User: An arginine juts from a helix of ferrous iron transport protein A from Desulfovibrionaceae, beside a patch of leucines and an exposed strand. How does this minibinder meet that site?

Target: MDRREDDNRTHLGAIAPGGQCTVARVGCDGCLGQRLGDLGLVPGETVTVVRNAPLRDPIEIKVSGFLVSLRRCEASLVEVTAK

Starting binder: SEEEILEEFFEEFWRNFEEKYEEIYGKELDEGEEDLFLAMKLSVKDGKFLPIEFFVDGPEEFVEIVKEVILELEEEFKEKYGRDLEINLDIFKN

A model of the two together, with the target as the first chain:
């Protein structure tokens, strides 16, 4: 038995360039959550991080065949499972 | 390639936007402005650019900076690459 399936949980902004992850949940309310979903960031989606410079906006990702850029604070609201 | 041009657009947009933002507000984008949303998505299909979609929420002045940078880049990229970019701007109410 393993109740630690969330041990690989982190947020989108922590994934190194070239890393891949799966969206686990979007931890935000209302319109902000809807807009993250409009970018393709919905539970179950696979995301590849293209660029992620810790000191700079934006974070650049690929999701659902689109290249997407968003602010680091926006990316931090997206919970992912790394790998 | 078209993908490299799109990545250049992302880099140029963010650089120009951050520069104008700091000029107007006197601070960096993430410092103390939590009601802002700015994201964009784009793709290349069959060697052609799909419309670039911007998702924006913030004060009127913030939105105007986004619009201004978009217009400048449209003109620059048309001159540099001979490309007419189609841009859709989706503004949240606030």
């Amino acid at each position: 038995m393993d109740r630690r399936e969330d041990d690989n949980r982190t947020h989108l902004g922590a994934i190194a360039p070239g890393g891949q992850c799966t969206v686990a949940r979007v931890g935000c309310d209302g319109c902000l959550g809807q807009r993250l979903g409009d970018l393709g960031l919905v539970p179950g989606e696979t995301v590849t991080v293209v660029r992620n410079a810790p000191l700079r906006d934006p974070i650049e990702i690929k999701v659902s065949g689109f290249l997407v850029s968003l602010r680091r604070c926006e990316a931090s609201l997206v919970e992912v499972t790394a790998k | 390639s078209e993908e490299e041009i799109l990545e250049e657009f992302f880099e140029e947009f963010w650089r120009n936007f951050e520069e104008k933002y700091e000029e107007i507000y006197g601070k960096e984008l993430d410092e103390g402005e939590e009601d802002l949303f700015l994201a964009m998505k784009l793709s290349v299909k069959d060697g052609k650019f799909l419309p670039i979609e911007f998702f924006v929420d913030g004060p009127e002045e913030f939105v105007e900076i986004v619009k201004e940078v978009i217009l400048e880049l449209e003109e620059e990229f048309k001159e540099k690459y001979g490309r007419d970019l189609e841009i859709n701007l989706d503004i949240f109410k606030n």

Advisor: The binder's first strand pairs with the target strand at L67 and S69, while binder F37, F55, D90 and F92 gather around that arginine, target R35. All structures and binding outcomes here are computed, and it would take experiments to confirm them.

User: What does L29->H/K41->R do to the starting binder?

Advisor: Predicted binding is about unchanged, so the start remains the parent sequence, the best design so far, which only a predicted gain displaces. In a binder loop, H29 gains a backbone hydrogen bond with target R71. On the first strand, R41 keeps lysine's hydrogen bond to the target D38 backbone but loses target L39. These small shifts may cancel.

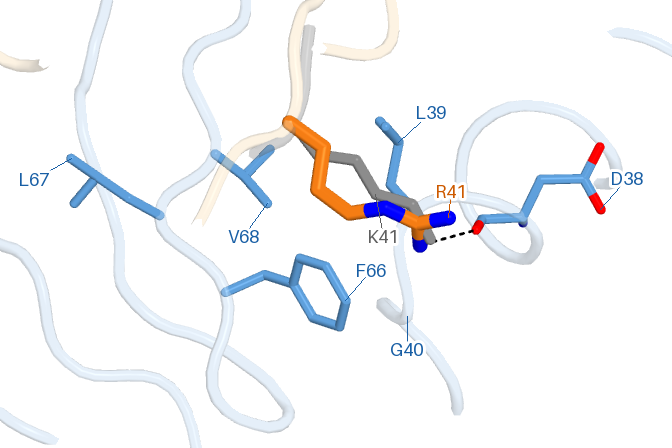
K41->R is shown with the old side chain in gray, the new in orange, and target residues including D38, L39 and F66 in blue. In every panel, a dashed line is a polar contact in that particular model; a bond that most other predictions lack is treated as absent in the text.

User: What about M40->L/F92->L?

Advisor: This design comes out ahead in the prediction and becomes the parent sequence. Binder L40 preserves the backbone pairing with target S69. On the third strand, L92 touches target C31 as well as R35, and binder W14 now settles against target S69 and L70. The leucines may let the binder seat more closely, though neither can be credited alone.

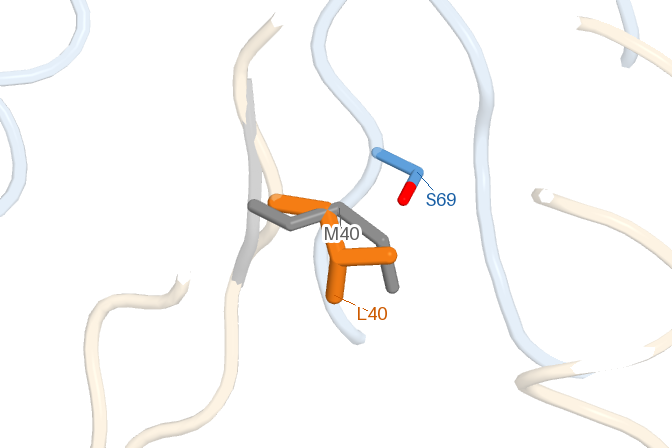
M40->L is shown beside target S69.

User: How does L6->Y/L38->Y/A39->F fare?

Advisor: It is expected to be a much weaker binder. No reliable complex emerges, so only the old contacts offer clues. Binder L6 has no steady partner, L38 makes a backbone hydrogen bond with target E74, and A39 fits against target L39 and L70. A phenyl ring may be too large for alanine's space, but the tyrosines could also contribute.

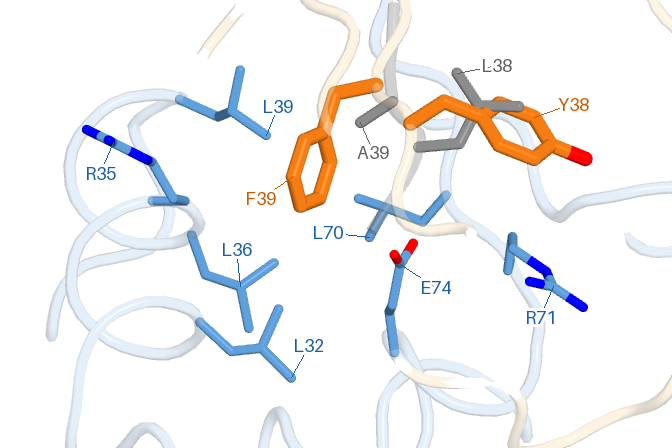
A39->F and L38->Y appear with target residues including L39, L70 and E74.

User: And L29->S/F37->S?

Advisor: The pair is predicted to diminish binding. On the binder's first strand, F37 lies against target L32, R35, L36 and E74. Serine there hydrogen bonds to R35 and E74 but leaves the leucines, while S29 makes a backbone hydrogen bond with target R71. The polar bonds apparently cannot repay the lost nonpolar burial.

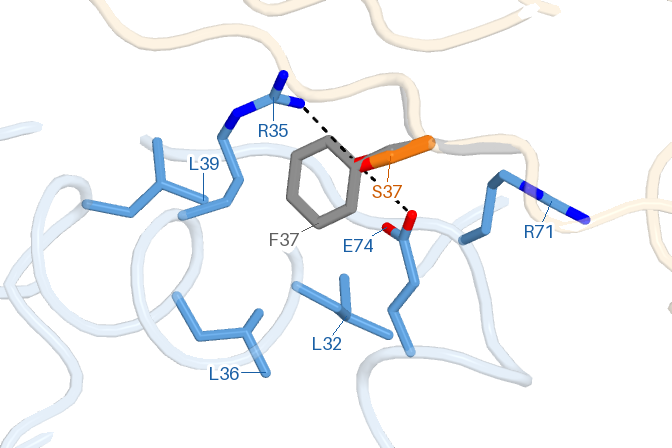
F37->S is drawn with target L32, R35, L36 and E74.

User: What happens with E7->R/F37->M?

Advisor: This design comes out behind in the prediction. In the binder's first helix, E7 forms a salt bridge with target R51, which arginine cannot keep. Binder M37 still reaches target L32, R35 and E74 but misses L36, perhaps because a slim chain covers less than a ring. Either loss could matter.

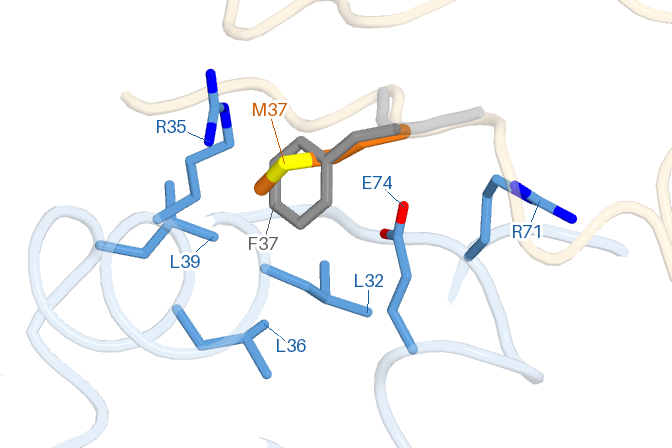
F37->M is shown near target L32, R35, L36 and E74.

User: What is the outcome of L29->F/L38->P/F55->Y?

Advisor: A large predicted loss, with no trustworthy placement of the binder. In the parent sequence, L29 rests on target R71, F55 rests on target R35 and L39, and the L38 backbone bonds to target E74. Proline lacks an amide hydrogen and tends to distort strands, making it a plausible but unproven cause.

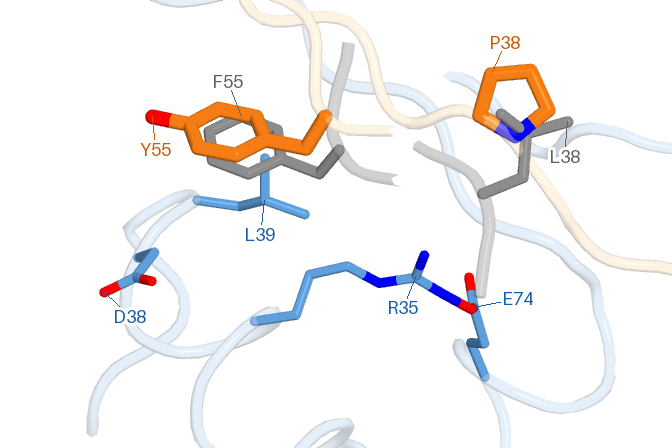
L38->P and F55->Y appear with target R35, D38, L39 and E74.

User: How about L36->F/F37->E/D90->S?

Advisor: The design is expected to be a weaker binder. Binder F36 keeps the backbone bond to target R71. E37 gains a salt bridge with target R35, but gives up the leucine patch and brings negative charge near target E74. S90 drops aspartate's salt bridge and backbone bond with R35. The new charge pair seems insufficient compensation.

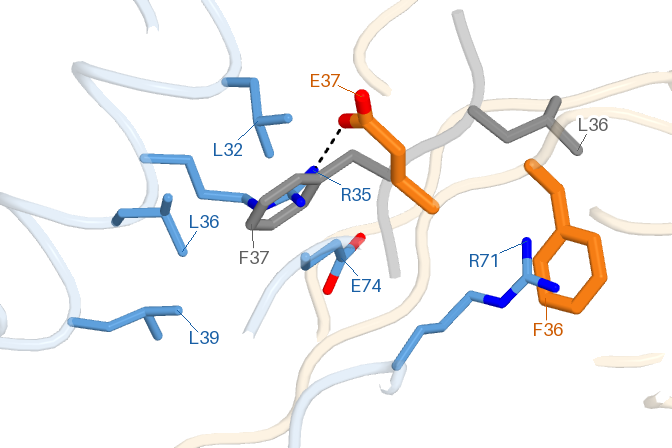
F37->E and L36->F are drawn with target residues including R35, R71 and E74.

User: What does W14->R/L40->S/L42->Q do?

Advisor: It comes out far behind in the prediction, and its bound arrangement is too uncertain to read. In the parent sequence, helix residue W14 lies across target P58, S69, L70 and R71 and hydrogen bonds to S69, while L40 and L42 pair with the target strand. Making all three polar may undermine both the interface and the binder's fold.

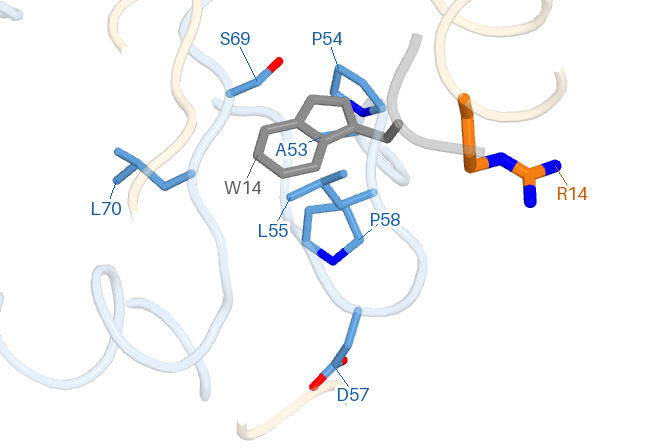
W14->R is shown with target residues including P58, S69 and L70.

User: And E33->D/L42->V?

Advisor: These replacements are predicted to boost binding, and both enter the parent sequence. Binder loop position 33 has no lasting target contact either way. V42 pairs with and leans on target L67, as leucine does. Valine's preference for strands might steady that pairing, but the contacts themselves do not explain the gain.

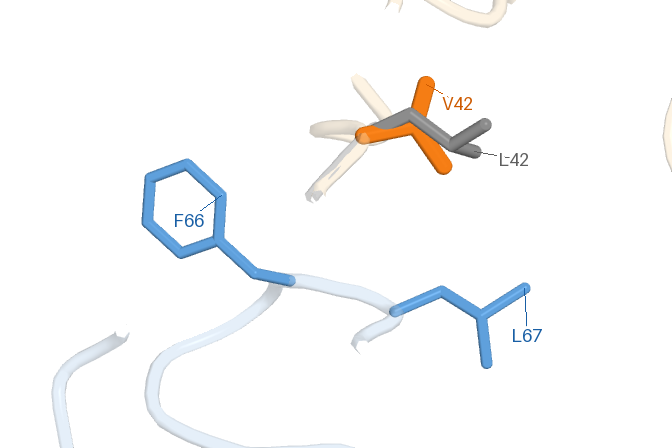
L42->V appears beside target F66 and L67.

User: Where does E7->L/F10->V/N16->K land?

Advisor: About level in the prediction, so the parent sequence stays. All three sit in the binder's first helix. L7 trades the salt bridge with target R51 for contact with target L67, while binder E11 picks up a bridge to R51, possibly compensating. V10 only grazes the target where phenylalanine rests on L67 and S69, and position 16 stays clear.

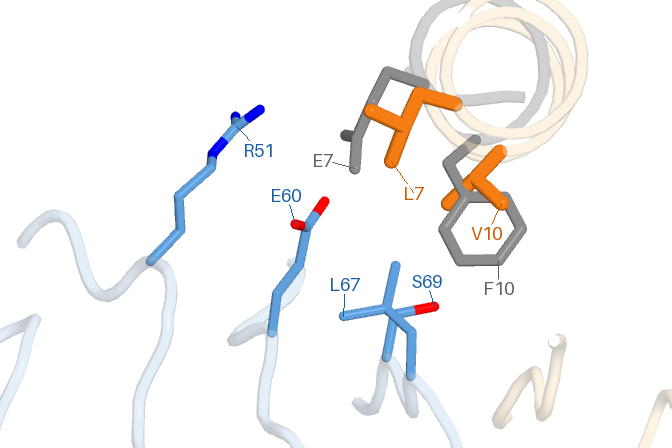
F10->V and E7->L are drawn with target R51, E60, L67 and S69.

User: What about F10->V/S43->K/D57->N?

Advisor: This is a predicted gain, and the design becomes the parent sequence. Binder loop residue K43 lies along target G65 as well as F66, and binder L50 also reaches F66. On the second strand, N57 exchanges aspartate's salt bridge with target R35 for a hydrogen bond and close packing. V10 again makes little contact, so the other two replacements are likelier sources, though neither is isolated.

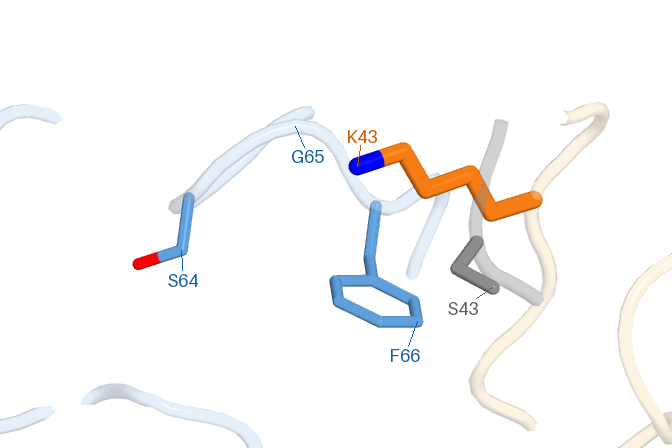
S43->K is shown with target S64, G65 and F66.

User: How does E11->D/E28->P/P59->R turn out?

Advisor: Predicted binding hardly moves, and these replacements are not kept. Binder D11 retains the salt bridge to target R51, though it sits near the like charge of target E60. Binder loop positions 28 and 59 have no steady partners before or after. Either acid seems adequate at 11.

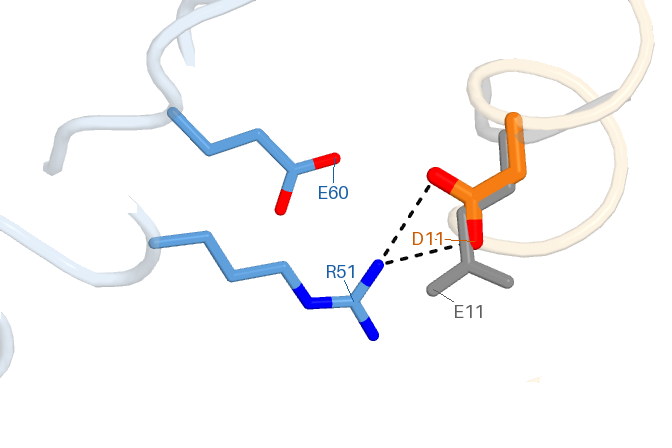
E11->D appears with target R51 and E60.

User: How does E7->L/P51->I/E75->K compare?

Advisor: It falls behind the parent sequence in the prediction. Binder position 7 only brushes the target with either side chain, and 51 and 75 make no steady contact. However, binder K43 loses target G65 and binder L50 loses target F66. Removing the proline next to L50 may loosen that loop.

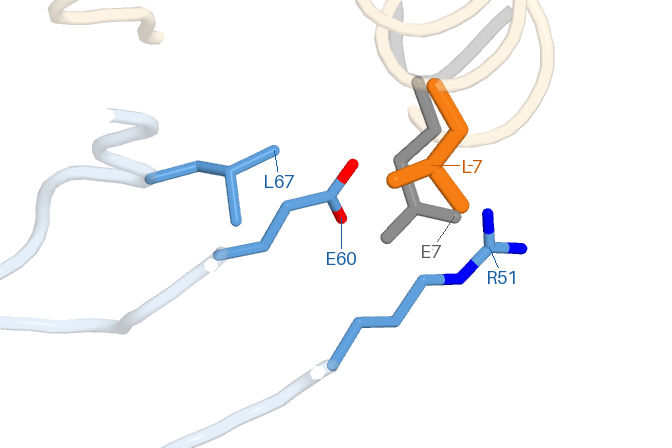
E7->L is drawn near target R51, E60 and L67.

User: And E18->I/F55->N?

Advisor: A weaker binder is expected. In the first helix, I18 replaces an acid near target D57 with a packing contact, which looks harmless. But binder F55 spans target R35, D38 and L39, whereas N55 scarcely reaches L39. Binder F37 and K41 also lose L39, suggesting that the ring supports its neighbors.

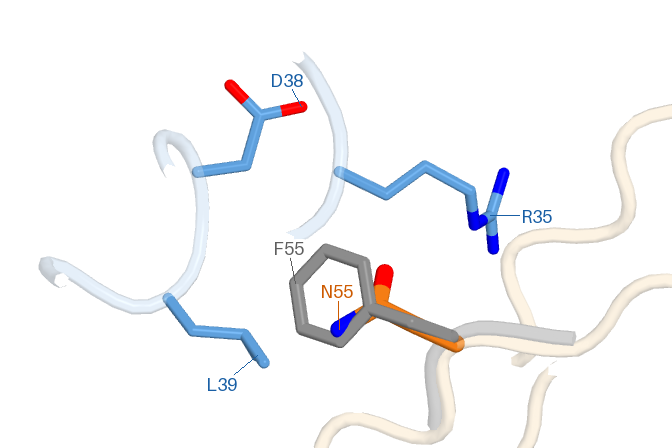
F55->N is shown with target R35, D38 and L39.

User: What comes of L36->V/P51->I/E75->K?

Advisor: It is predicted to diminish binding sharply. Binder V36 keeps the backbone bond to target R71, and 51 and 75 remain off the interface. As in the earlier design with P51->I/E75->K, binder K43 and L50 lose target G65 and F66, respectively, and here F37 also loses target L39. That may implicate the shared pair, although the contacts do not explain the size of the drop.

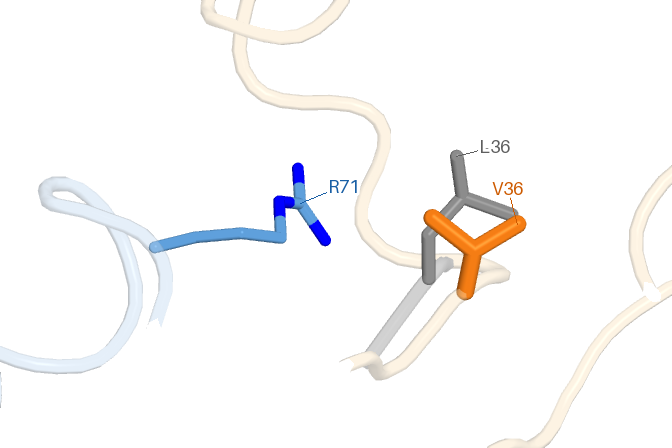
L36->V appears beside target R71.

User: What does E11->K/F37->L bring?

Advisor: A large predicted loss. Binder E11 forms a salt bridge with target R51, and lysine puts a second positive charge there instead. Binder L37 still meets target L32, R35 and E74 but no longer reaches target L36 or L39. Backbone bonds from binder L29 to target R71 and from binder V56 to target R35 also disappear. Charge repulsion and thinner packing could both contribute.

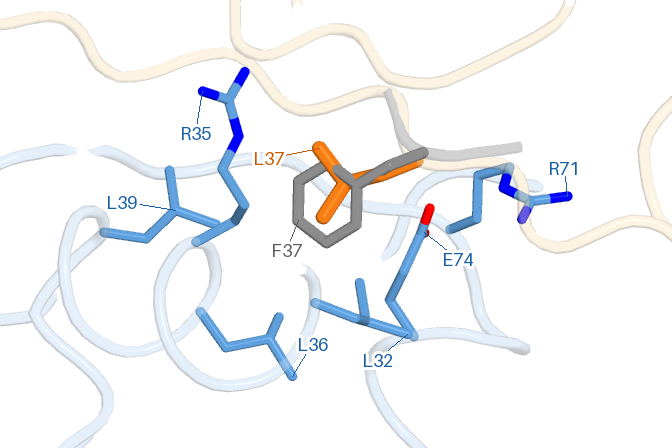
F37->L is shown with target residues including L32, R35, L36 and L39.

User: What about L36->V/L71->E?

Advisor: The prediction is essentially a tie, leaving the parent sequence in place. Binder V36 again holds the backbone bond to target R71, though binder L29 loses its own. E71, in the binder's second helix, has no lasting partner on the target. Valine thus seems tolerable at 36, which points further toward P51->I/E75->K as the trouble in L36->V/P51->I/E75->K.

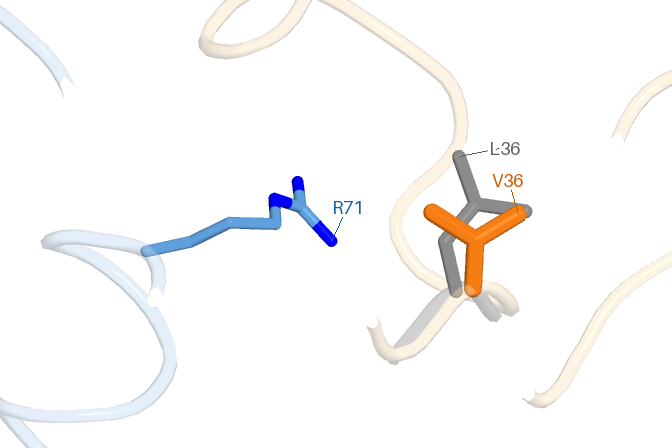
L36->V is drawn next to target R71.

User: And L36->V/F37->Y/N57->S?

Advisor: This design is expected to be a weaker binder. V36 keeps its bond to target R71, but binder Y37 misses target L36 and L39, perhaps because its hydroxyl fits poorly among leucines. The shorter S57 only brushes target R35, where asparagine forms a hydrogen bond. Binder F55 also slips off target R35 and D38, and binder L38 loses its bond to target E74. A new salt bridge from binder E18 to target R56 apparently does not make up the difference.

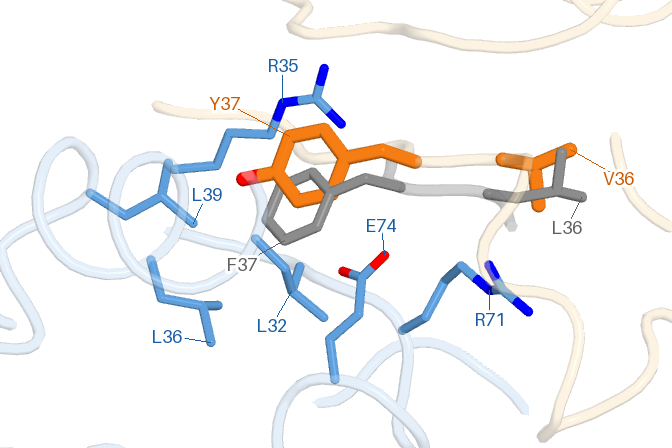
F37->Y and L36->V appear with target residues including L32, R35, L36 and R71.

User: Which design ranks best overall?

Advisor: It is the one reached with F10->V/S43->K/D57->N, which also carries M40->L/F92->L and E33->D/L42->V. It comes out far ahead of the starting binder in the prediction, with a confidently modelled interface.

Final binder: SEEEILEEFVEEFWRNFEEKYEEIYGKELDEGDEDLFLALKVKVKDGKFLPIEFFVNGPEEFVEIVKEVILELEEEFKEKYGRDLEINLDILKN

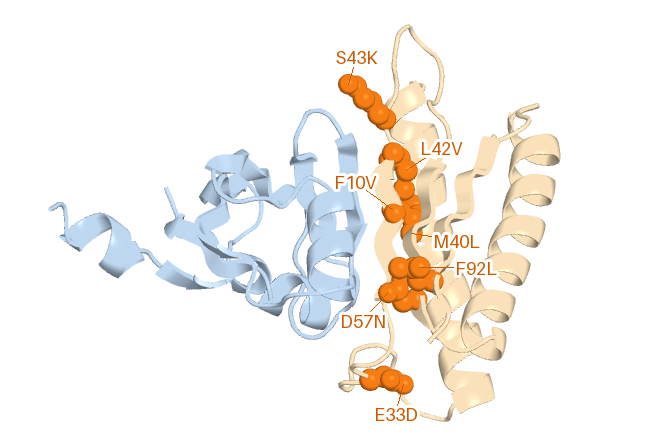
The whole final complex is shown with the target in pale blue, the binder in pale orange, and the side chains that differ from the start as orange spheres.

User: So what does this target want from a binder?

Advisor: The predictions favor a binder strand paired with target L67 and S69, with leucine at 40, valine at 42 and a small alanine at 39. They favor phenylalanine at binder 37 to cover the target's leucine patch: every design with serine, methionine, glutamate, leucine or tyrosine there falls behind, although each carries other replacements too. Binder F55, N57, D90 and L92 complete the surroundings of target R35. Elsewhere, the favored design has tryptophan at 14 over target P58 and S69, an acid at 11 facing target R51, and lysines at 41 and 43 lying against target F66.

Judging from combined replacements, the predictions disfavor proline at binder 38, bulk at 39, positive charge at 11, a small polar residue at 55, and making 14, 40 and 42 polar together. They also disfavor P51->I/E75->K, which suggests that binder residues away from the target can help hold the interface in shape.